# Reviewing nanobody variants against a Gnk2-homologous domain

The target is the Gnk2-homologous domain of putative cysteine-rich repeat secretory protein 21 from Arabidopsis thaliana: YLHHKCVNDQGTYNSGTPYEKNLNSLIRTISTLNLNFGFVHSSNGDAPNSVFIKLQCRGDSYFSKCRSCLATANSEIRRRCPKNKEKIIWYDNCVLEISSIDT

The starting binder is a nanobody (VHH): EVKLVESGGGLVQPGGSLRLSCAASGRGYSVNNMGWYRQTPGKQRDLVAGISSRGDTRYGDSVKGRFTISRDNTKNTVYLQMNSLKPEDTAVYYCAAEMFDLELQIFYEYWGQGTQVTVSS

Backbone model:
Amino acid sequence: YLHHKCVNDQGTYNSGTPYEKNLNSLIRTISTLNLNFGFVHSSNGDAPNSVFIKLQCRGDSYFSKCRSCLATANSEIRRRCPKNKEKIIWYDNCVLEISSIDT
Amino acid sequence: EVKLVESGGGLVQPGGSLRLSCAASGRGYSVNNMGWYRQTPGKQRDLVAGISSRGDTRYGDSVKGRFTISRDNTKNTVYLQMNSLKPEDTAVYYCAAEMFDLELQIFYEYWGQGTQVTVSS
């Protein structure tokens, strides 16, 4: 763990909303990927409930090491920033960014 | 089913250049990420470069600054421009493609047959 940001500029979401459902579905799907290139830039849902995820793994962190970093990053950013639509967490091995707009 | 067709490998002198191409063809799903790995005998595959359908790129440390990945989404084709080639770049270069469909929750990965790149004087 290096740093995180909970960003309020895009607003918040509540439990049980379409935004949360789209986020959970996107995370579940990308968690099953092999991450052969050590990055993901993907989205789920339609506006105003669209969710974008960007994952970048560092150096030679791909496959299982990148998947492990994603799992840890998702768990911690959801705990630290439970309701922010935009949130970012930095680890030595990866950066996870969640947003309602494409970056 | 998606098929990957590689071209552009060969023999080149140190300091030379090569351009690899990999075209994805077939029906069905959109290709999300494409890129290149390389492997020398007895060693693990190393990531060379990757590019997303949105243009995000990533390079392995040993090729950064010398290799450039690019993509033509209208042709589903990825290119690897390899400049300032060194003997250490000698390997079989494999094209790879990843595709996923969130509605169907389907993930596919495809690998090319590999193309030999040899850098020697």

The site centers on the target loop from L33 to G38 and the strand that follows, carrying F39 and H41. It is bordered by the helix bearing T29 and by a second loop from R58 to F63. The nanobody meets this surface with all three CDRs and with framework residues Y37 and L47. Numbering is sequential along each chain and follows no antibody scheme.

All structures and binding effects described here are computed, and none is measured. Each variant is built on the running best and compared with it, beginning with the starting binder.

## 1. L102Y

Binder L102, in CDR3, rests against target T29 and N44. With tyrosine here, the modelled interaction is essentially unchanged, and the running best stays as it is.

Y102 finds no lasting partner. Binder E98 loses its hydrogen bonds to target N36 but meets L33, while binder F107 reaches target T29, so gains and losses may cancel.

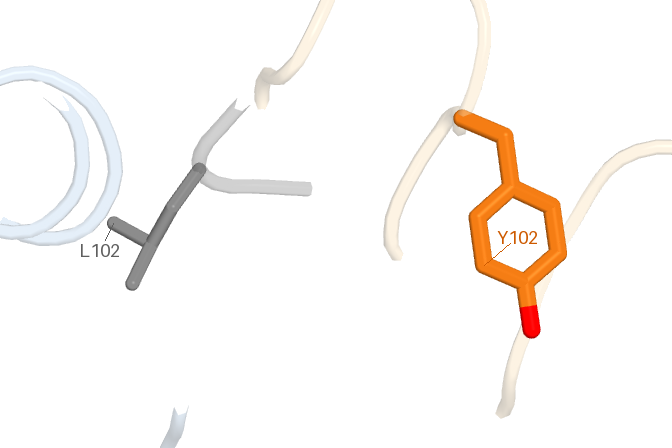
L102Y, with the old binder overlaid on the new pose, has the old side chain in gray and the new in orange; target residues, blue in close-ups, are too distant to appear here. Each close-up shows one of several predicted models, with close polar atoms joined by dashes; the text goes by what most predictions agree on, which may be fewer bonds.

## 2. N33E and M34T

In CDR1, N33 lies against target F37 and F39, while its neighbor M34 only grazes F37. The pair of substitutions is predicted to impair binding and is dropped.

The variant has no reliable pose. A carboxylate pressed against two phenylalanines would plausibly be costly, but position 34 usually points into the nanobody core, so threonine could also disturb the loop's support.

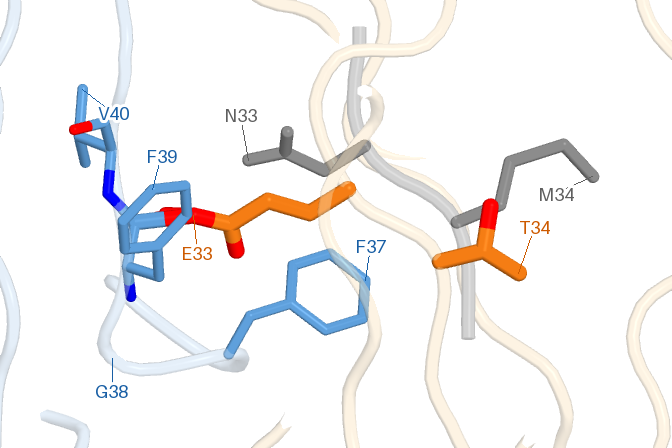
N33E and M34T are shown with target F37, G38, F39 and V40.

## 3. G35I and L102Y

Binder G35, in CDR1, makes marginal contact with target F37, and binder L102 sits against target T29 and N44. This variant is predicted to bind more weakly and is set aside.

Its placement on the target is uncertain. Because L102Y alone is neutral, suspicion falls on G35I, whose branched side chain may fill space that target F37 needs.

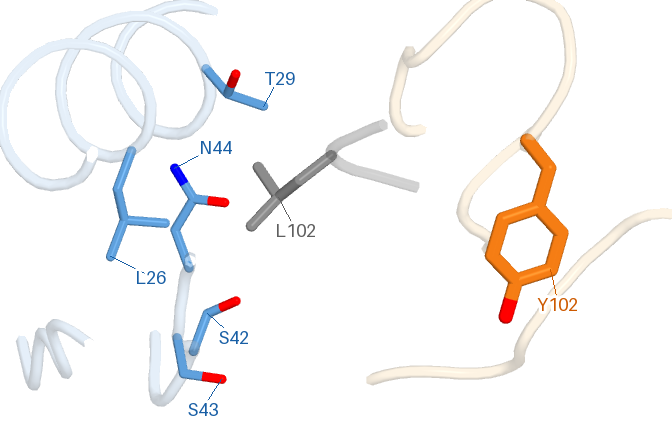
L102Y, overlaid on the earlier design's pose, appears near target L26, T29 and N44.

## 4. G35L and D56T

Binder G35 lies at the edge of target F37. D56, in CDR2, touches and hydrogen-bonds to target H41 and forms a salt bridge with target K54. Replacing both is computed to be unfavorable, and neither substitution is kept.

No dependable pose emerges. Leucine may crowd F37, and threonine cannot form the salt bridge, but their effects cannot be separated.

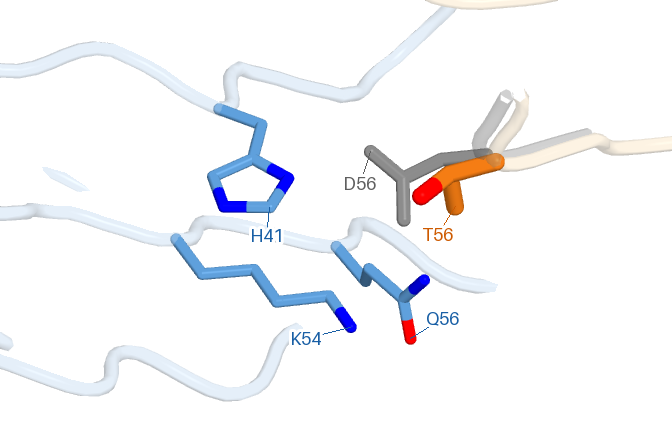
D56T, overlaid on the earlier design's pose, is shown with target H41, K54 and Q56.

## 5. R54Y

R54, in CDR2, leans on target H41 and forms a salt bridge with target D102. With tyrosine in its place, the modelled interaction gets much stronger, and this variant becomes the running best.

Y54 lies against target H41, F52 and D102 and hydrogen-bonds to S43. In CDR3, F107 gains contact with target T29 and bonds through its backbone to T32, although binder E98 loses its hydrogen bonds to target N36. The patch around H41 appears to suit a flat aromatic ring better than a flexible charged chain, even at the cost of a salt bridge.

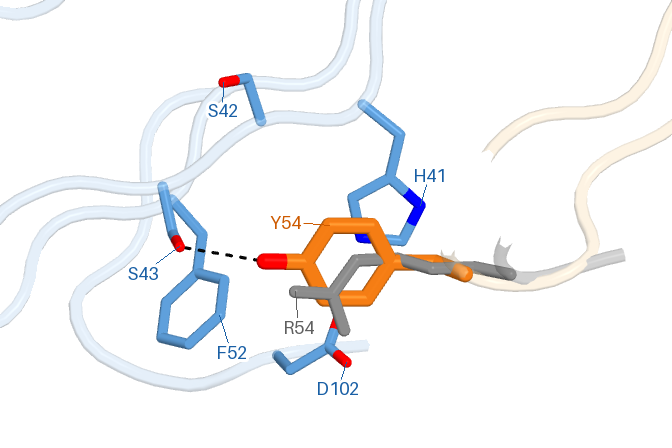
R54Y is shown among target H41, S42, S43, F52 and D102.

## 6. N32E and L102Y

N32, in CDR1, brushes target L33 and H41, while binder L102 now has no persistent contact. Together the substitutions are predicted to impair binding, so the running best stands.

E32 only skims H41, and Y102 has no steady partner. Binder Y54 loses target F52, and binder E109 loses its bond to the backbone of target N34, while binder E98 gains one to that of N36. These scattered changes do not clearly explain the result.

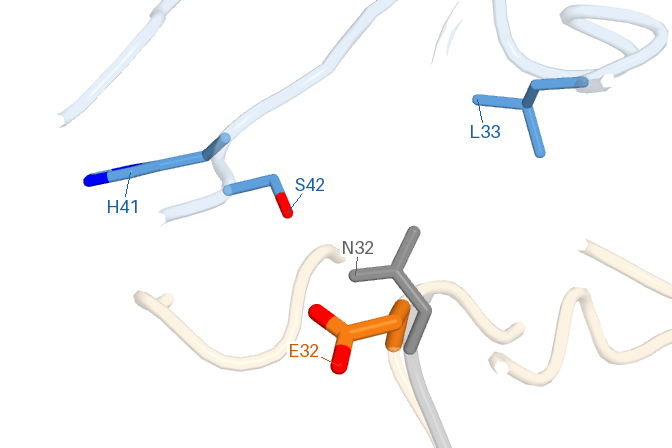
N32E appears beside target L33, H41 and S42.

## 7. Y54W and R58G

Binder Y54 occupies the patch around target H41. Binder R58, also in CDR2, lies across target F37 and F39 and hydrogen-bonds to the target backbone at F37, G38 and C57 through G59. The double substitution is computed to be highly unfavorable and is discarded.

The variant cannot be placed with confidence. Glycine removes a side chain that bridges two target loops, which is a likely cause, though the larger tryptophan may also fit poorly.

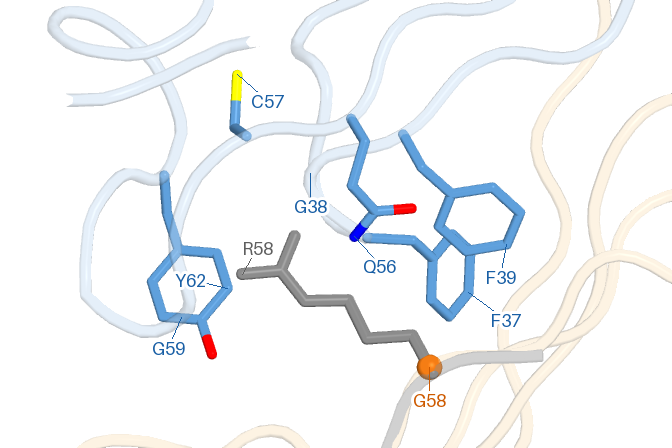
R58G, overlaid on the earlier design's pose, is shown with target F37, G38, F39, C57 and G59.

## 8. R58A and F107Y

Binder R58 bridges the two target loops. F107, in CDR3, rests on target T29, I30 and L33, and its backbone hydrogen-bonds to T32. The modelled interaction gets weaker with these substitutions, and neither is carried forward.

The pose shifts. A58 retains only contact with target F39, Y107 sits against target L33 and N34, and binder D61 comes near the like-charged target D60. Losing the arginine's hydrogen bonds plausibly lets the binder slide, although F107Y may contribute.

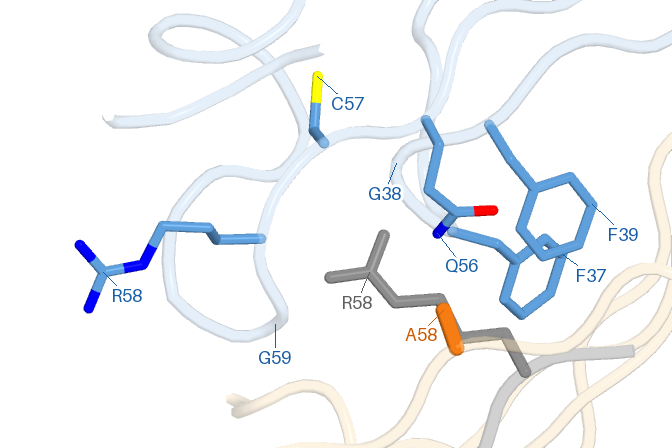
R58A is shown with target F37 to F39 and Q56 to G59.

## 9. N32E and E109S

Binder N32 lightly touches target L33 and H41. E109, in CDR3, lies against target N34 and hydrogen-bonds to its backbone and side chain, as well as to N36. This variant is predicted to bind more tightly, and both substitutions enter the running best.

S109 still bonds to N34 and N36, and binder E98 gains packing and a backbone hydrogen bond at target L35. E32 stays peripheral, grazing target H41 and S42. A small neutral residue at 109 may satisfy the asparagines while letting the acidic E98 settle against the loop, though this pair alone cannot assign credit.

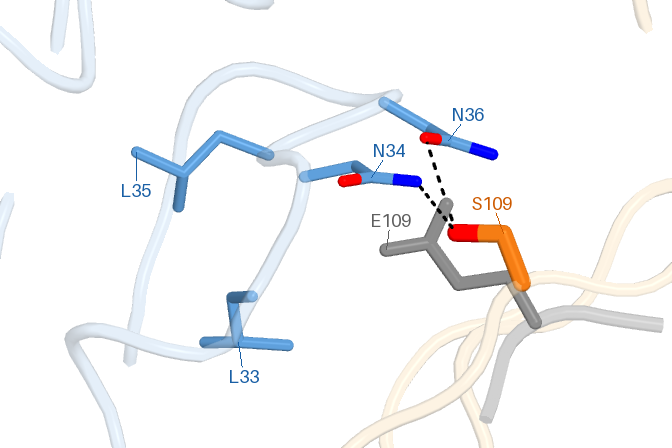
E109S appears alongside target L33, N34, L35 and N36.

## 10. G35A and D56N

Binder G35 just reaches target F37, and binder D56 touches and hydrogen-bonds to target H41. These substitutions are predicted to impair binding severely and are not retained.

There is no trustworthy pose to inspect. Even a methyl group may be too much beside F37, or the negative charge at 56 may matter near target H41 and K54. Both could be true.

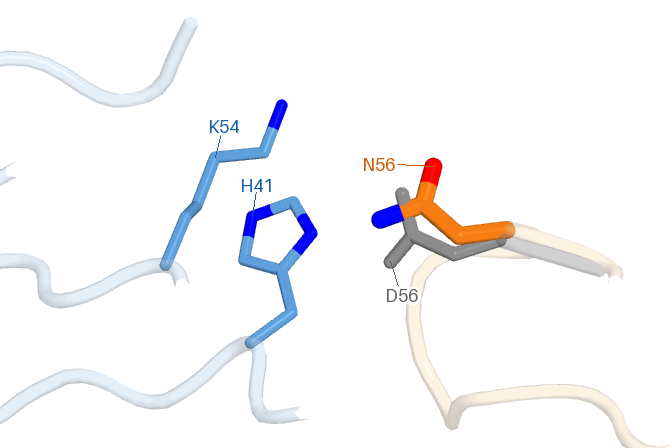
D56N, overlaid on the earlier design's pose, is shown with target H41 and K54.

## 11. F100L and I106R

In CDR3, F100 rests on T29 of the target helix, and I106 on its T32. The combination is computed to be favorable and becomes the running best.

L100 scarcely reaches T29, R106 keeps the contact with T32, and the backbone of binder Q105 gains a hydrogen bond to T29. Less bulk at 100 may let the CDR3 backbone approach the helix. Any separate contribution from arginine is unknown.

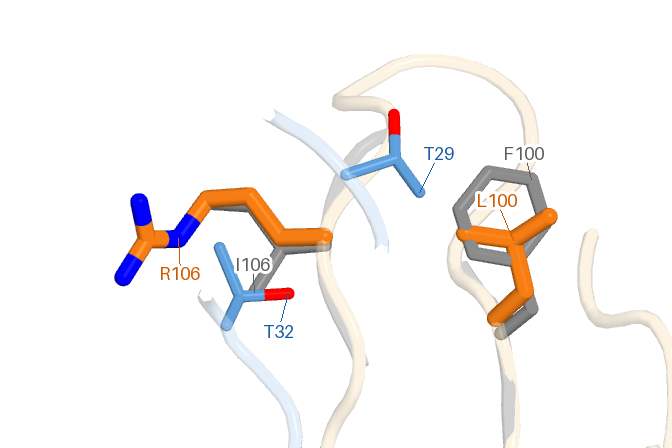
F100L and I106R are shown with target T29 and T32.

## 12. G35S and S52R

Binder G35 has only a glancing contact with target F37, while S52, in CDR2, sits against target F39. The variant is predicted to bind far more weakly, leaving the running best in place.

No well-defined pose results. Both substitutions add volume where small residues face the target phenylalanines, so crowding at either position is a reasonable inference.

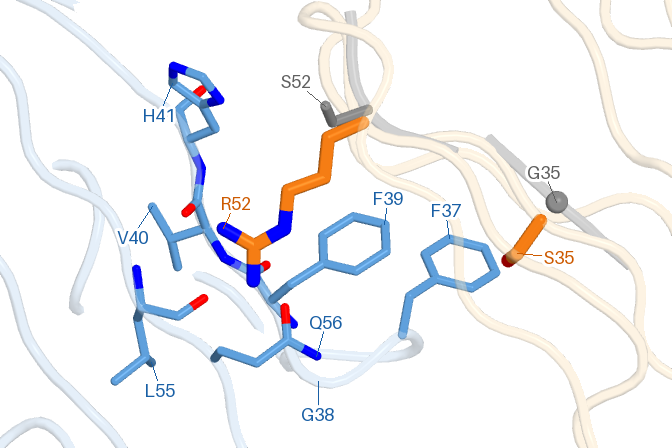
G35S and S52R, overlaid on the earlier design's pose, appear with target F37 to H41, L55 and Q56.

## 13. Y54F

Binder Y54 contacts target H41 and D102 and hydrogen-bonds to S43. Removing its hydroxyl leaves predicted binding about the same, and tyrosine is retained.

F54 keeps the packing on H41 and D102 without the hydrogen bond. This suggests that the ring supplies most of the benefit seen in variant 5.

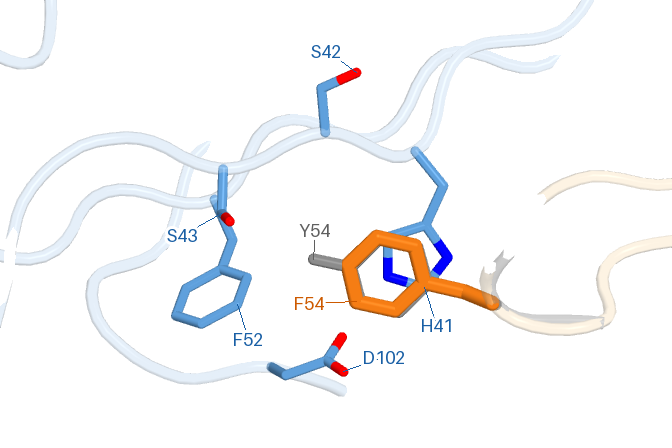
Y54F is shown among target H41, S42, S43, F52 and D102.

## 14. L100Y

Binder L100 makes only faint contact with target T29. With tyrosine here, the modelled interaction gets weaker, so leucine stays.

Y100 presses against T29, and the hydrogen bond between that residue and the binder's Q105 backbone disappears. The bond is also absent with F100, which supports the idea that a ring here holds CDR3 away from the helix. More contact from one side chain can cost a more useful interaction nearby.

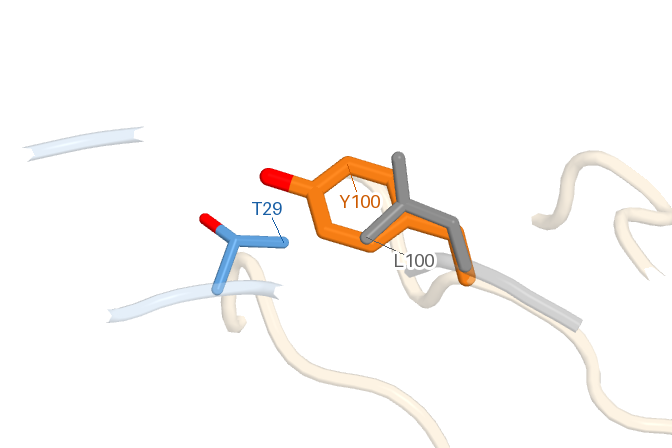
L100Y appears next to target T29.

## 15. S109E

Binder S109 hydrogen-bonds to target N34 and N36. Restoring glutamate is predicted to impair binding, and serine remains in the running best.

E109 bonds to both asparagines and adds packing on N34, so its contacts do not explain the decline. The cost may lie in partly burying a charge close to binder E98. Since E32 is present on both sides of this comparison, it isolates a preference for serine over glutamate at 109.

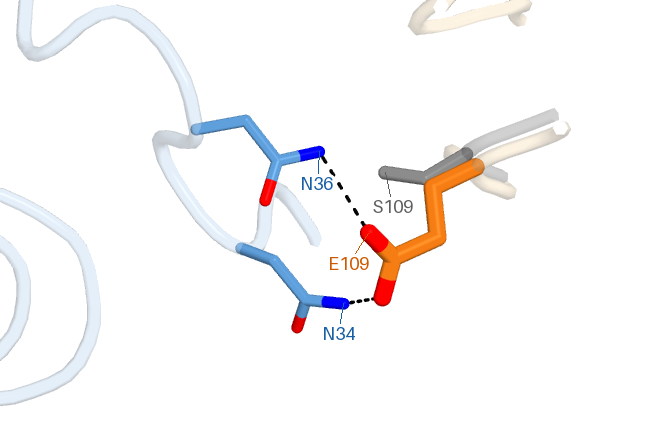
S109E is shown with target N34 and N36.

## 16. R58W and Q105Y

Binder R58 hydrogen-bonds to the target backbone at F37, G38, R58 and G59, and lies against F37, F39, G59 and Y62. The backbone of binder Q105 bonds to target T29. The modelled interaction gets much weaker when both are replaced, and the variant is dropped.

W58 still covers F37 and F39 and bonds to the F37 backbone, but no longer reaches the second loop. Y105 merely brushes T29, and binder E98 loses target L35. Tryptophan probably cannot reproduce arginine's spread of hydrogen-bond donors, although the loss at 105 may share the blame.

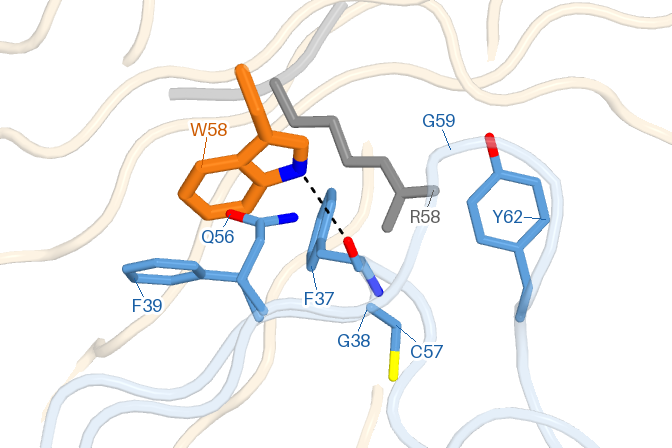
R58W is shown with target F37, G38, F39, G59 and Y62.

## 17. E32R and N33T

In CDR1, E32 grazes target S42, and N33 lies against target F37 and F39. The pair is computed to be roughly neutral, so the running best is unchanged.

R32 remains peripheral, and T33 keeps contact with both phenylalanines. Small packing gains elsewhere accompany lost hydrogen bonds to the backbone of target G59 and L35. Unless the substitutions offset each other, charge at 32 seems to matter little, and position 33 accepts another small neutral residue.

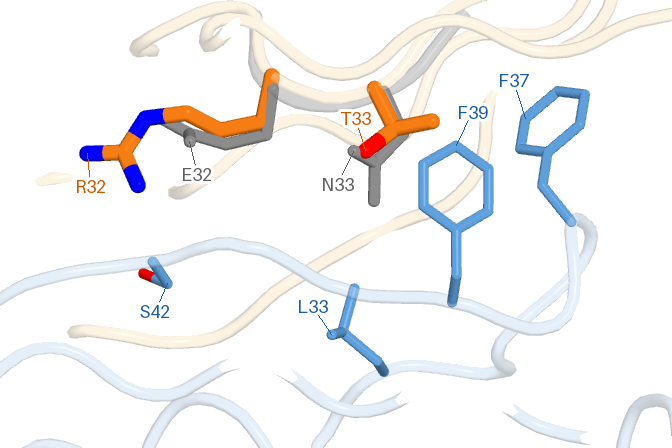
E32R and N33T appear with target L33, F37, F39 and S42.

## The overall best and what the predictions favor

The overall best is variant 11: EVKLVESGGGLVQPGGSLRLSCAASGRGYSVENMGWYRQTPGKQRDLVAGISSYGDTRYGDSVKGRFTISRDNTKNTVYLQMNSLKPEDTAVYYCAAEMLDLELQRFYSYWGQGTQVTVSS

It carries N32E, R54Y, F100L, I106R and E109S. Its interface is confidently modelled, and it is predicted to bind far more tightly than the starting binder.

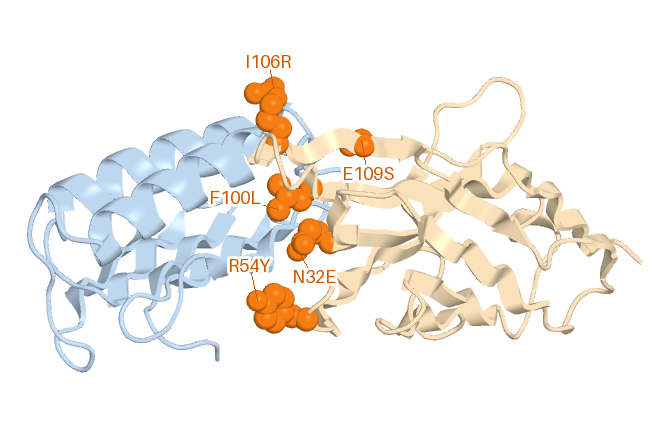
The whole complex has the target in pale blue and the binder in pale orange, with side chains that differ from the start as orange spheres.

The predictions favor a binder that surrounds target F37 and F39 while leaving them room. Framework Y37 and L47 cover F37 and reach target F63 and Y62, respectively, though neither is varied. Small residues at binder positions 33, 35 and 52 complete this surface. Every variant that enlarges G35 fares worse, as do those carrying E33 or R52, although each includes a second substitution.

In CDR2, the clearest preference is an aromatic ring at 54 against target H41 and D102, with tyrosine and phenylalanine serving about equally. The predictions also favor keeping binder R58 to bridge the backbones of the two target loops, and binder D56 beside target H41. The evidence for those two comes only from paired substitutions.

In CDR3, E98 follows the target loop from L33 to F37, and F107 rests on the helix. The predictions favor small, neutral serine over glutamate at 109, facing target N34 and N36, and leucine over tyrosine at 100, where a ring appears to cost the hydrogen bond from the binder's Q105 backbone to target T29. Binder E32 and R106 are carried along without separate evidence of benefit, and position 102 appears to contribute little.